# Editing a helical minibinder against an actinomycete YbaB/EbfC protein

The binder covers a surface formed by two helical stretches of the target, a YbaB/EbfC DNA-binding family protein from Actinomycetes. Nonpolar side chains lie there among arginines and glutamates. All structures and effects on binding described here come from computational prediction, not laboratory testing.

Target sequence: MSAGGLLDPDGAMEQVAEWRGRIERMAAETQAMSDRLQELRMSAADPNGLCEVTVDASGALVDLRLGQRIQRVAPDVVARTIMSTMREAKARLAERSREVIEETMPGSPTGRAIAERVRERLNEPGPAPDHTSDQGPDQPRDRW

Starting binder: NSSSSSAEEAIKEFFEFLKEQKSVAEKLLKAFEASGGSKKGEKELKYQIKKIDSIEKILLKIFN

This is the structural model for those sequences.
Amino acid sequence: MSAGGLLDPDGAMEQVAEWRGRIERMAAETQAMSDRLQELRMSAADPNGLCEVTVDASGALVDLRLGQRIQRVAPDVVARTIMSTMREAKARLAERSREVIEETMPGSPTGRAIAERVRERLNEPGPAPDHTSDQGPDQPRDRW
Amino acid sequence: NSSSSSAEEAIKEFFEFLKEQKSVAEKLLKAFEASGGSKKGEKELKYQIKKIDSIEKILLKIFN
């Protein structure tokens, strides 16, 4: 592979084929990461047997189980326990997400940026959407 | 959080790279269409543009 491949028709054809292969590999890796992340679910239970929560990939609560022991504690204790158990489940989800991203994009600075953004989203308090567009214009690339 | 500025730079650079690859592919497609190139070649270039778009779409959902 040389800088002068455009003057050599066979070299130019190989450079185009390599370019297509890189694009296809990046797309496949990105899709595999996305699919695996979207499948993630995480559960946590509090130490006192009051509740068990399950969150989905977005951090949304998809299952909540309450134990009989809630009848022996003040309702505000139950509420705080649920919230702390939610935070634990989200922390586990963020760590699992980081592992999935590293498995699908090992050593990638882009992968590390994705993992950091996922962690940030899981810790967000749920802002109202003020969305402009899902098309992202100007993000440079260094190494995939 | 201290690593977030380096992460922001990495993702910005990657989006710019994708934009550049799509621009090259779009220019090649237009040149190919103007010269009366084969429908197979046009289909292949459009396919690669769609692949780049799919990467961008996934990443945009993550980053907003």

The binder's first helix meets target Trp19, Ile23, Met26 and the region from Pro109 to Ala113. Its second runs from target Trp19 to Ser34 and ends against Ile114, Arg117 and Arg121. Each round edits the current lead, initially this design, and is compared with it.

## Round 1: F14M, I52F, L60F

Binder Phe14 rests on target Met26 and Thr110, Ile52 on target Ile23, and Leu60 has no lasting contact. The variant's predicted affinity comes out far behind, and the edits are dropped. Met14 keeps only Thr110, Phe52 still meets Ile23, and the binder moves, losing the hydrogen bond from its Gln48 to target Glu24. The bulkier Phe52 may force this movement.

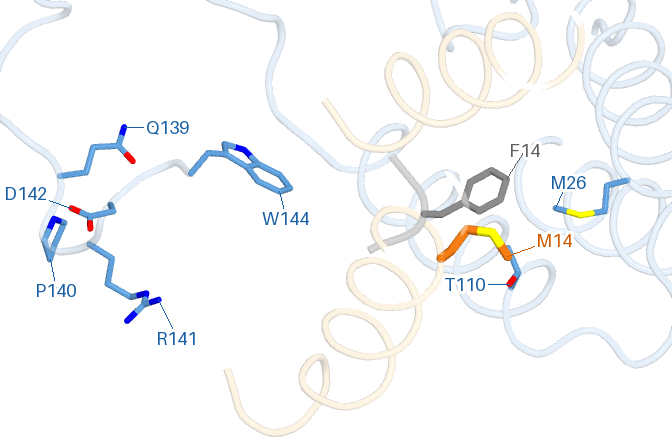
F14M near target Met26 and Thr110, with the old side chain gray, the new one orange and target residues blue. The close-ups each come from a single predicted structure, whose polar contacts are dashed; the description keeps to bonds found in a majority of the models.

## Round 2: S4E, I11E, N64M

Binder Ser4 is clear of the target, Ile11 grazes target Thr110 and Ala113, and Asn64 grazes target Arg117 and Arg121. With these edits, the binder is expected to bind far less readily, so the lead stands. Glu11 forms a salt bridge with Arg117, but the binder is displaced. A charge beside Ala113 may cost more than the bridge returns.

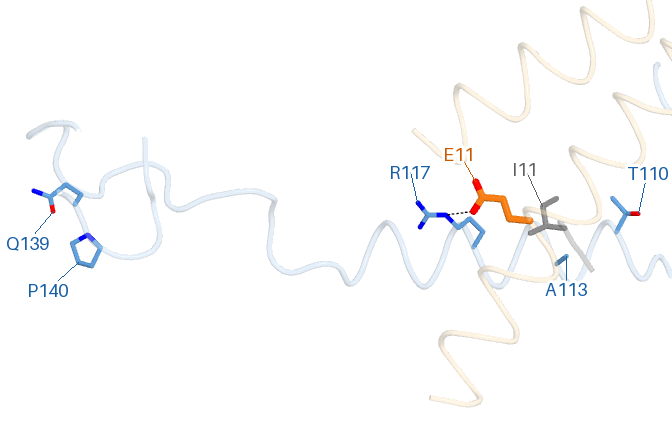
I11E with target Thr110, Ala113 and Arg117.

## Round 3: F14L, E16Q, F17Y

Binder Phe14 and Phe17 both touch target Met26, while Glu16 lies outside the interface. These edits reduce predicted binding and are discarded. Tyr17 retains Met26, whereas Leu14 reaches only target Thr110. Losing the flat ring at position 14 is one possible cause.

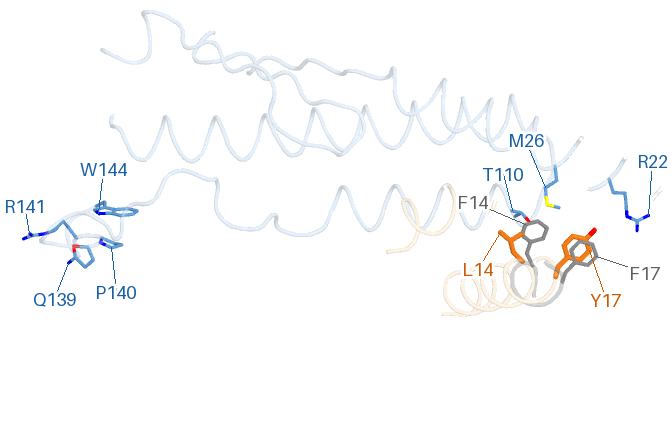
F14L and F17Y with target Arg22, Met26 and Thr110.

## Round 4: E8L, F15Y, N64D

Binder Glu8 and Phe15 make no regular contact, and Asn64 skims target Arg117 and Arg121. The variant falls behind in computed affinity and is set aside. Asp64 forms no salt bridge with either arginine, and the essentially unchanged contacts leave the loss unexplained.

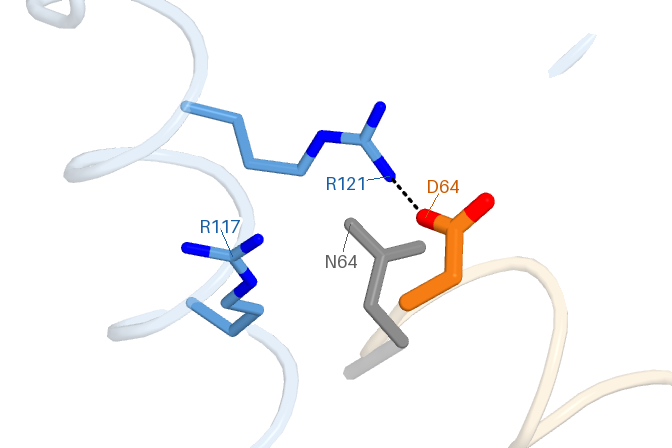
N64D with target Arg117 and Arg121.

## Round 5: F15M, F17Q, E44M

Binder Phe15 is off the interface, Phe17 touches target Met26, and Glu44 forms a salt bridge with target Arg20. The edited binder is predicted to bind less readily and is not kept. Gln17 lets go of Met26, and Met44 lies against Arg20 without pairing with its charge. Either loss could account for the result.

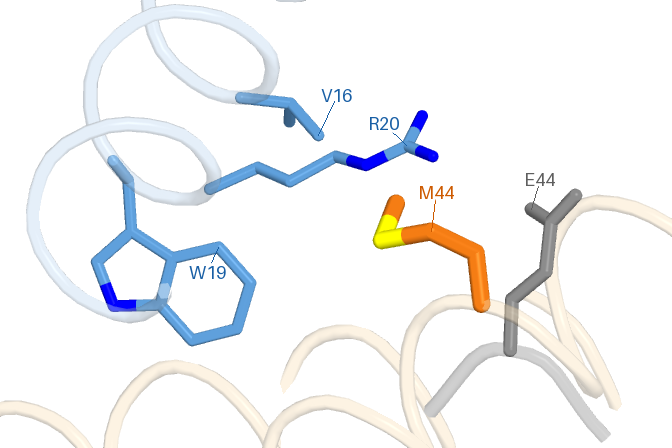
E44M with target Val16, Trp19 and Arg20.

## Round 6: E9K, A10G, K61H

Binder Glu9 has no target partner, Ala10 touches target Pro109, and Lys61 makes a backbone hydrogen bond with target Arg121. The edits sharply reduce modelled binding and are dropped. Both interactions disappear as the binder resettles, with His61 just brushing target Gln38. Glycine may also loosen the first helix.

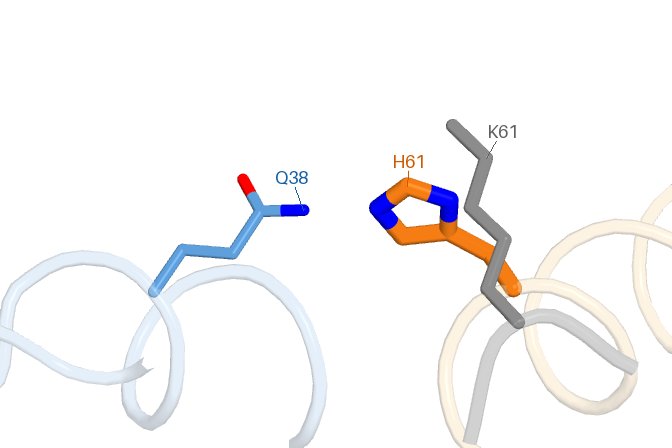
K61H with target Gln38.

## Round 7: I11L, F15M, L60W

Binder Ile11 lightly touches target Thr110 and Ala113, while Phe15 and Leu60 are outside the interface. Predicted affinity comes out behind the current lead, which stays. Leu11 makes the same faint contacts, and the binder moves, its Asn64 gaining a backbone hydrogen bond with target Arg121. The contacts offer no clear cause, though positions 15 and 60 could affect the binder's own fold.

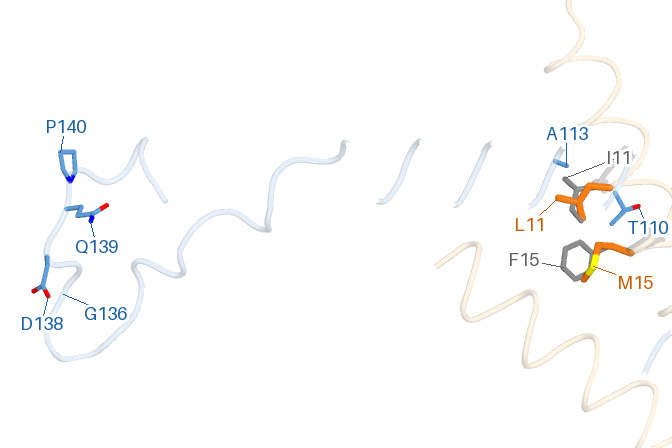
I11L and F15M with target Thr110, Ala113 and Pro140.

## Round 8: A25G, L28Y, F63A

Binder Ala25 sits against target Trp19, Leu28 makes no lasting contact, and Phe63 covers target Ala113, Ile114 and Arg117. The binder is now predicted to bind more readily, and all three edits are carried forward.

Tyr28 spreads across target Gln15, Val16 and Trp19, while Gly25 only skims Trp19 and Ala63 keeps Arg117. The binder repositions, bringing its Ile11 onto Ala113 and its Ala7 onto target Glu116. The tyrosine ring adds contact area, and the two smaller residues may let the helices settle closer, but their contributions cannot be separated.

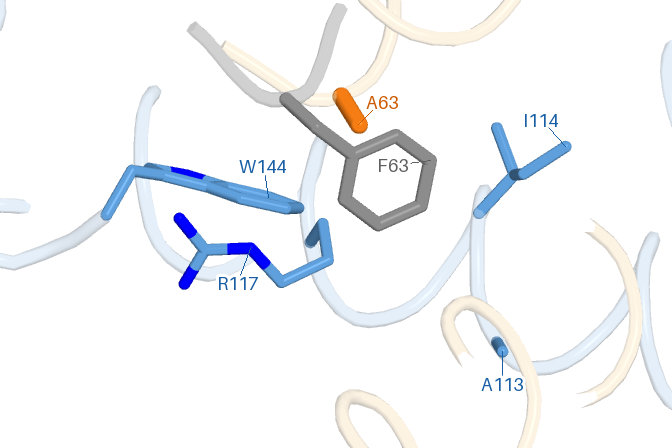
F63A with target Ala113, Ile114 and Arg117.

## Round 9: E8K, F14H, L45V

Binder Glu8 has no partner, Phe14 touches target Met26 and Thr110, and Leu45 grazes target Val16 and Trp19. These edits leave predicted binding about the same and are not adopted. His14 gives up Met26 but hydrogen-bonds to Thr110, and Val45 meets Trp19. Methionine and leucine at position 14 also lost Met26, so histidine's flat ring may be what makes it tolerable.

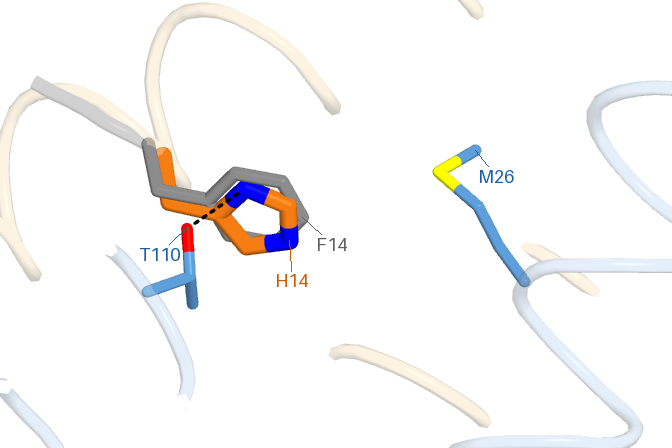
F14H with target Met26 and Thr110.

## Round 10: S4R, I11A, Y28I

Binder Ser4 brushes target Glu120, Ile11 rests on target Ala113, and Tyr28 spans target Gln15, Val16 and Trp19. The variant trails in computed affinity and is discarded. Arg4 gains a salt bridge with Glu120, but Ala11 scarcely reaches Ala113 and Ile28 misses Gln15. The thinner packing probably outweighs an exposed charge pair.

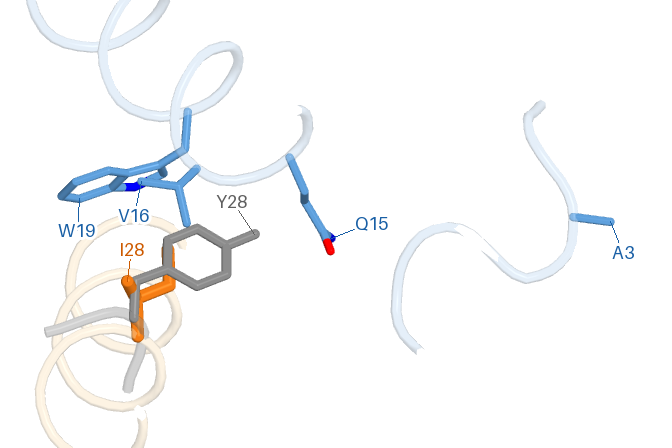
Y28I with target Gln15, Val16 and Trp19.

## Round 11: F14H, V24I, Q48S

Binder Phe14 contacts target Met26 and Thr110, and Val24 contacts target Trp19. Binder Gln48 lies on target Trp19 and Arg20 and hydrogen-bonds to target Glu24. The edited binder is expected to bind much as before, and the lead is retained. His14 keeps Thr110, Ile24 keeps Trp19, and Ser48 hydrogen-bonds to Arg20 and Glu24. A short polar residue apparently suffices beside these charges.

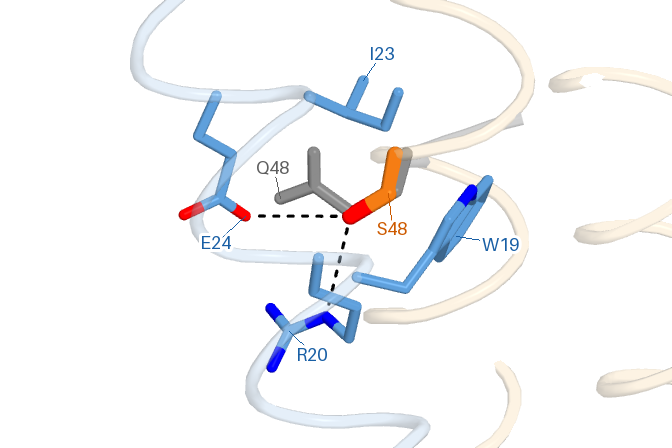
Q48S with target Trp19, Arg20, Ile23 and Glu24.

## Round 12: S54N, L59I, N64L

Binder Ser54 is clear of the target, Leu59 touches target Thr30 and Ile114, and Asn64 skims target Arg121. These edits boost predicted binding, and the variant becomes the current lead.

Asn54 brushes target Gln31, Ile59 keeps Ile114, and Leu64 brushes target Arg117. On the binder's first helix, Ala7 and Ile11 now also lie against Arg117. The edited residues add little directly, so the gain may come from closer seating around the arginine's long nonpolar stem.

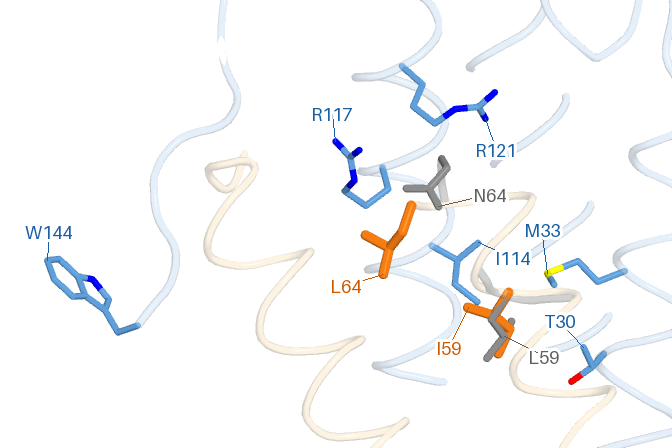
L59I and N64L with target Thr30, Ile114, Arg117 and Arg121.

## Round 13: I11V, F14H, I55M

Binder Ile11 contacts target Ala113, Ile114 and Arg117, Phe14 contacts target Met26 and Thr110, and Ile55 covers target Met26, Ala27 and Thr30. Predicted affinity comes out about even, so the lead stays. Val11 loses Arg117, His14 again loses Met26, and Met55 preserves its predecessor's contacts. Valine shares isoleucine's branching near the backbone, which may suit position 11.

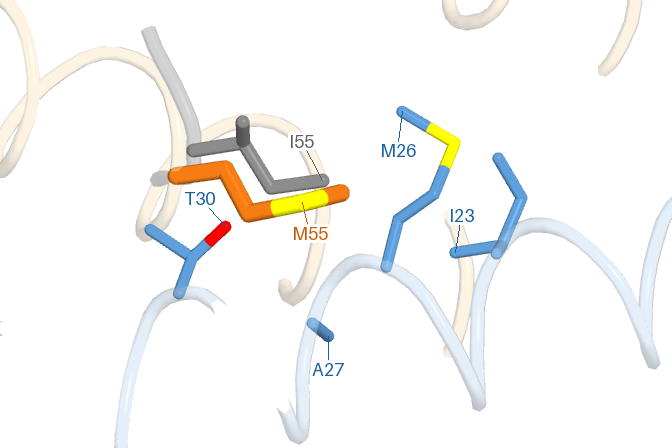
I55M with target Ile23, Met26, Ala27 and Thr30.

## Round 14: E8K, Q48S, I55M

In the current lead, binder Glu8 forms a salt bridge with target Arg117. Binder Gln48 meets target Trp19, Arg20 and Glu24, and Ile55 meets target Met26, Ala27 and Thr30. The variant is modelled to bind about as readily and is not kept. Lys8 puts a like charge beside Arg117, Ser48 hydrogen-bonds to Arg20 instead of Glu24, and Met55 covers the same patch. The salt bridge therefore seems dispensable.

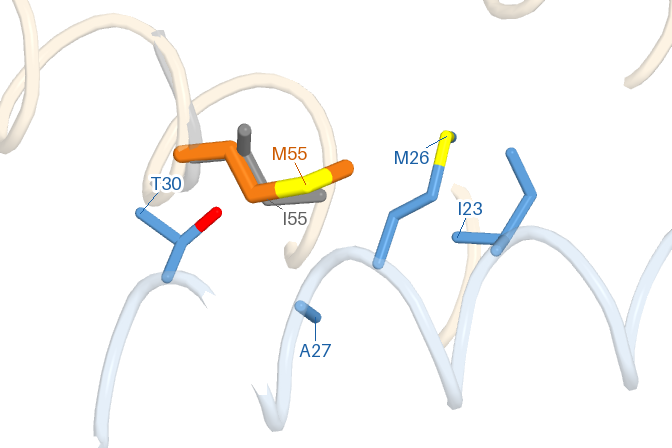
I55M beside target Met26, Ala27 and Thr30.

## Round 15: S3P, Q48S, I55M

Binder Ser3, in the opening loop, grazes target Glu120, and Gln48 and Ile55 start from the contacts just described. The edits do not appreciably alter computed binding and are left behind. Pro3 is out of contact, while Ser48 and Met55 behave as in the previous round, suggesting that both are tolerated.

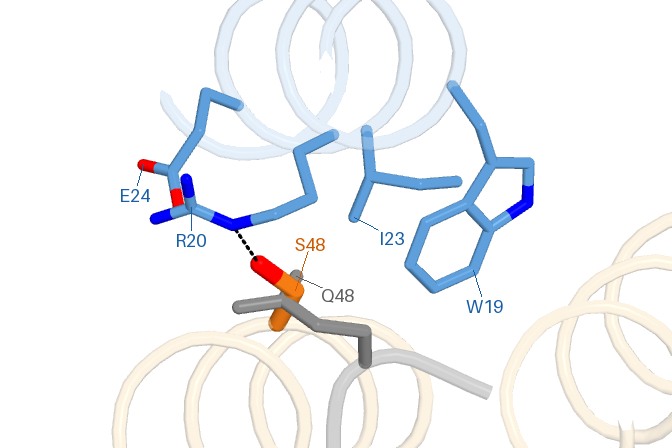
Q48S beside target Trp19, Arg20 and Glu24.

## Round 16: N1L, F17Y, I58L

Binder Asn1 has no partner, Phe17 touches target Met26, and Ile58 touches target Thr30 and Gln31. The variant is roughly level in predicted affinity, and the lead holds. Leu58 additionally reaches target Ser34, and Tyr17 keeps Met26. This makes F17Y a less likely cause of the loss in round 3, although the lead has since changed.

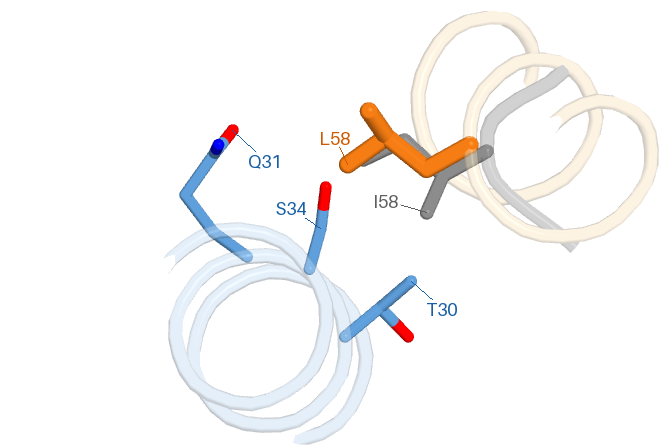
I58L with target Thr30, Gln31 and Ser34.

## Round 17: N1W, S2H, A63V

Binder Asn1 and Ser2 are away from the target. Binder Ala63 now touches target Ile114 and Arg117, with a backbone hydrogen bond to the latter. The edited binder is predicted to bind about as before and is not adopted. Val63 preserves these interactions and the first two positions remain free, so there appears to be room for valine but little benefit.

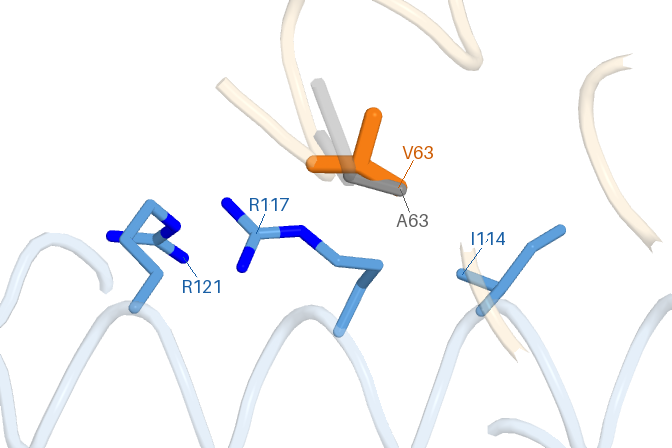
A63V with target Ile114, Arg117 and Arg121.

## Round 18: S4H, I11Q, G25I

Binder Ser4 makes a backbone hydrogen bond with target Glu120, Ile11 contacts target Ala113, Ile114 and Arg117, and Gly25 skims target Trp19. These edits reduce modelled binding and are dropped. His4 loses the hydrogen bond, Gln11 keeps only faint contacts, and Ile25 presses on Trp19. The binder moves, and its Ala7 leaves Ala113 and Arg117. Polarity at position 11 and bulk at 25 could each unseat the first helix.

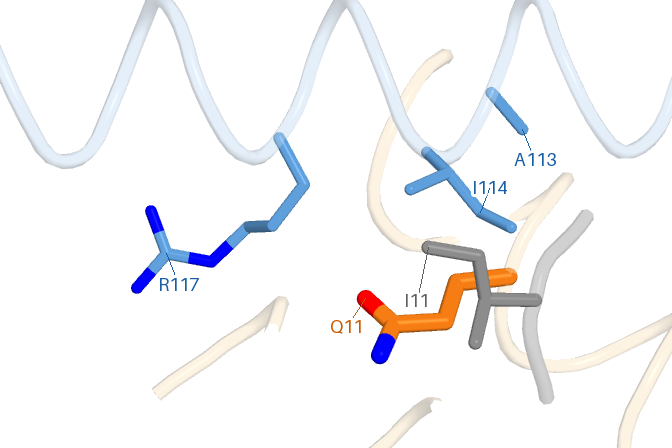
I11Q with target Ala113, Ile114 and Arg117.

## Round 19: S4R, I52E, I58L

Binder Ser4 engages target Glu120, Ile52 rests on target Ile23, and Ile58 on target Thr30 and Gln31. Predicted affinity comes out behind, and the lead is retained. Arg4 keeps the backbone hydrogen bond, Leu58 again adds target Ser34, and Glu52 places a charge against nonpolar Ile23. Since I58L was tolerated earlier, I52E is the likeliest cause, though S4R cannot be excluded.

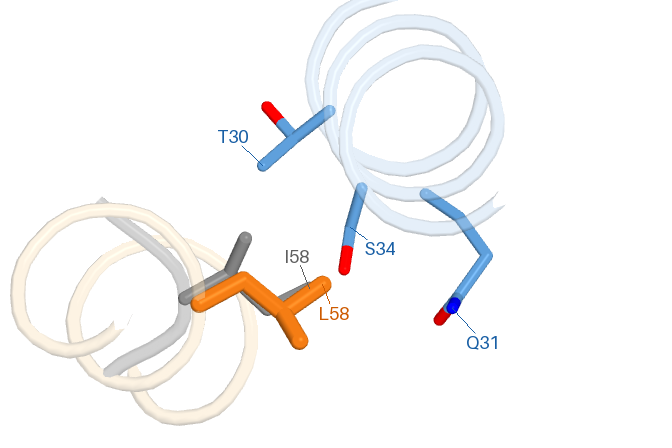
I58L beside target Thr30, Gln31 and Ser34.

## The final design

The best design is the lead from round 12, carrying A25G, L28Y, S54N, L59I, F63A and N64L. Its predicted binding is far stronger than the starting binder's, and its interface is modelled with confidence.

Final binder: NSSSSSAEEAIKEFFEFLKEQKSVGEKYLKAFEASGGSKKGEKELKYQIKKIDNIEKIILKIAL

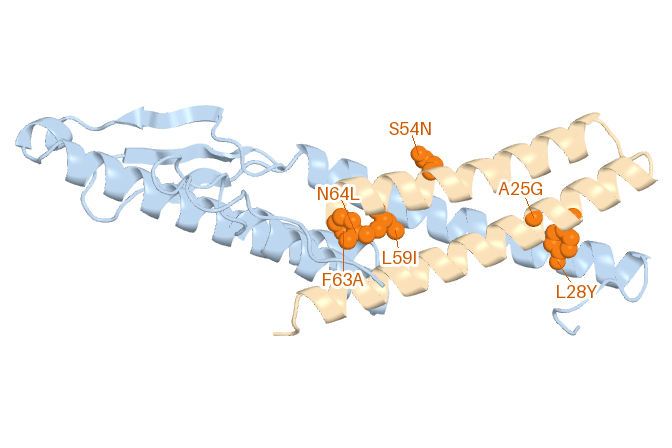
The final complex, with the target pale blue, the binder pale orange and side chains that differ from the start as orange spheres.

## What this target wants from a binder

The predictions favor nonpolar coverage of both helical stretches, although no edit was tested alone. Around target Trp19, they favor tyrosine at binder position 28, valine or isoleucine at 24, and a very small residue at 25. Along target Ile23 to Gln31, they favor an aromatic residue at binder position 17, isoleucine at 52, isoleucine or methionine at 55, and isoleucine or leucine at 58.

From target Thr110 to Arg117, the favored binder residues are phenylalanine or histidine at 14, isoleucine or valine at 11, isoleucine at 59, and alanine or valine at 63. Beside target Arg20 and Glu24, they are glutamate at 44 and glutamine or serine at 48. The binder's first three positions appear permissive.

The predictions argue against polar or very small residues at binder position 11, charge or extra bulk at 52, and flexible aliphatic chains at 14. Replacing binder Ser4, Phe15 or Leu60 always accompanied weaker predicted binding, for uncertain reasons. New salt bridges appeared only in variants predicted to bind less well, so they look like a poor exchange for close packing.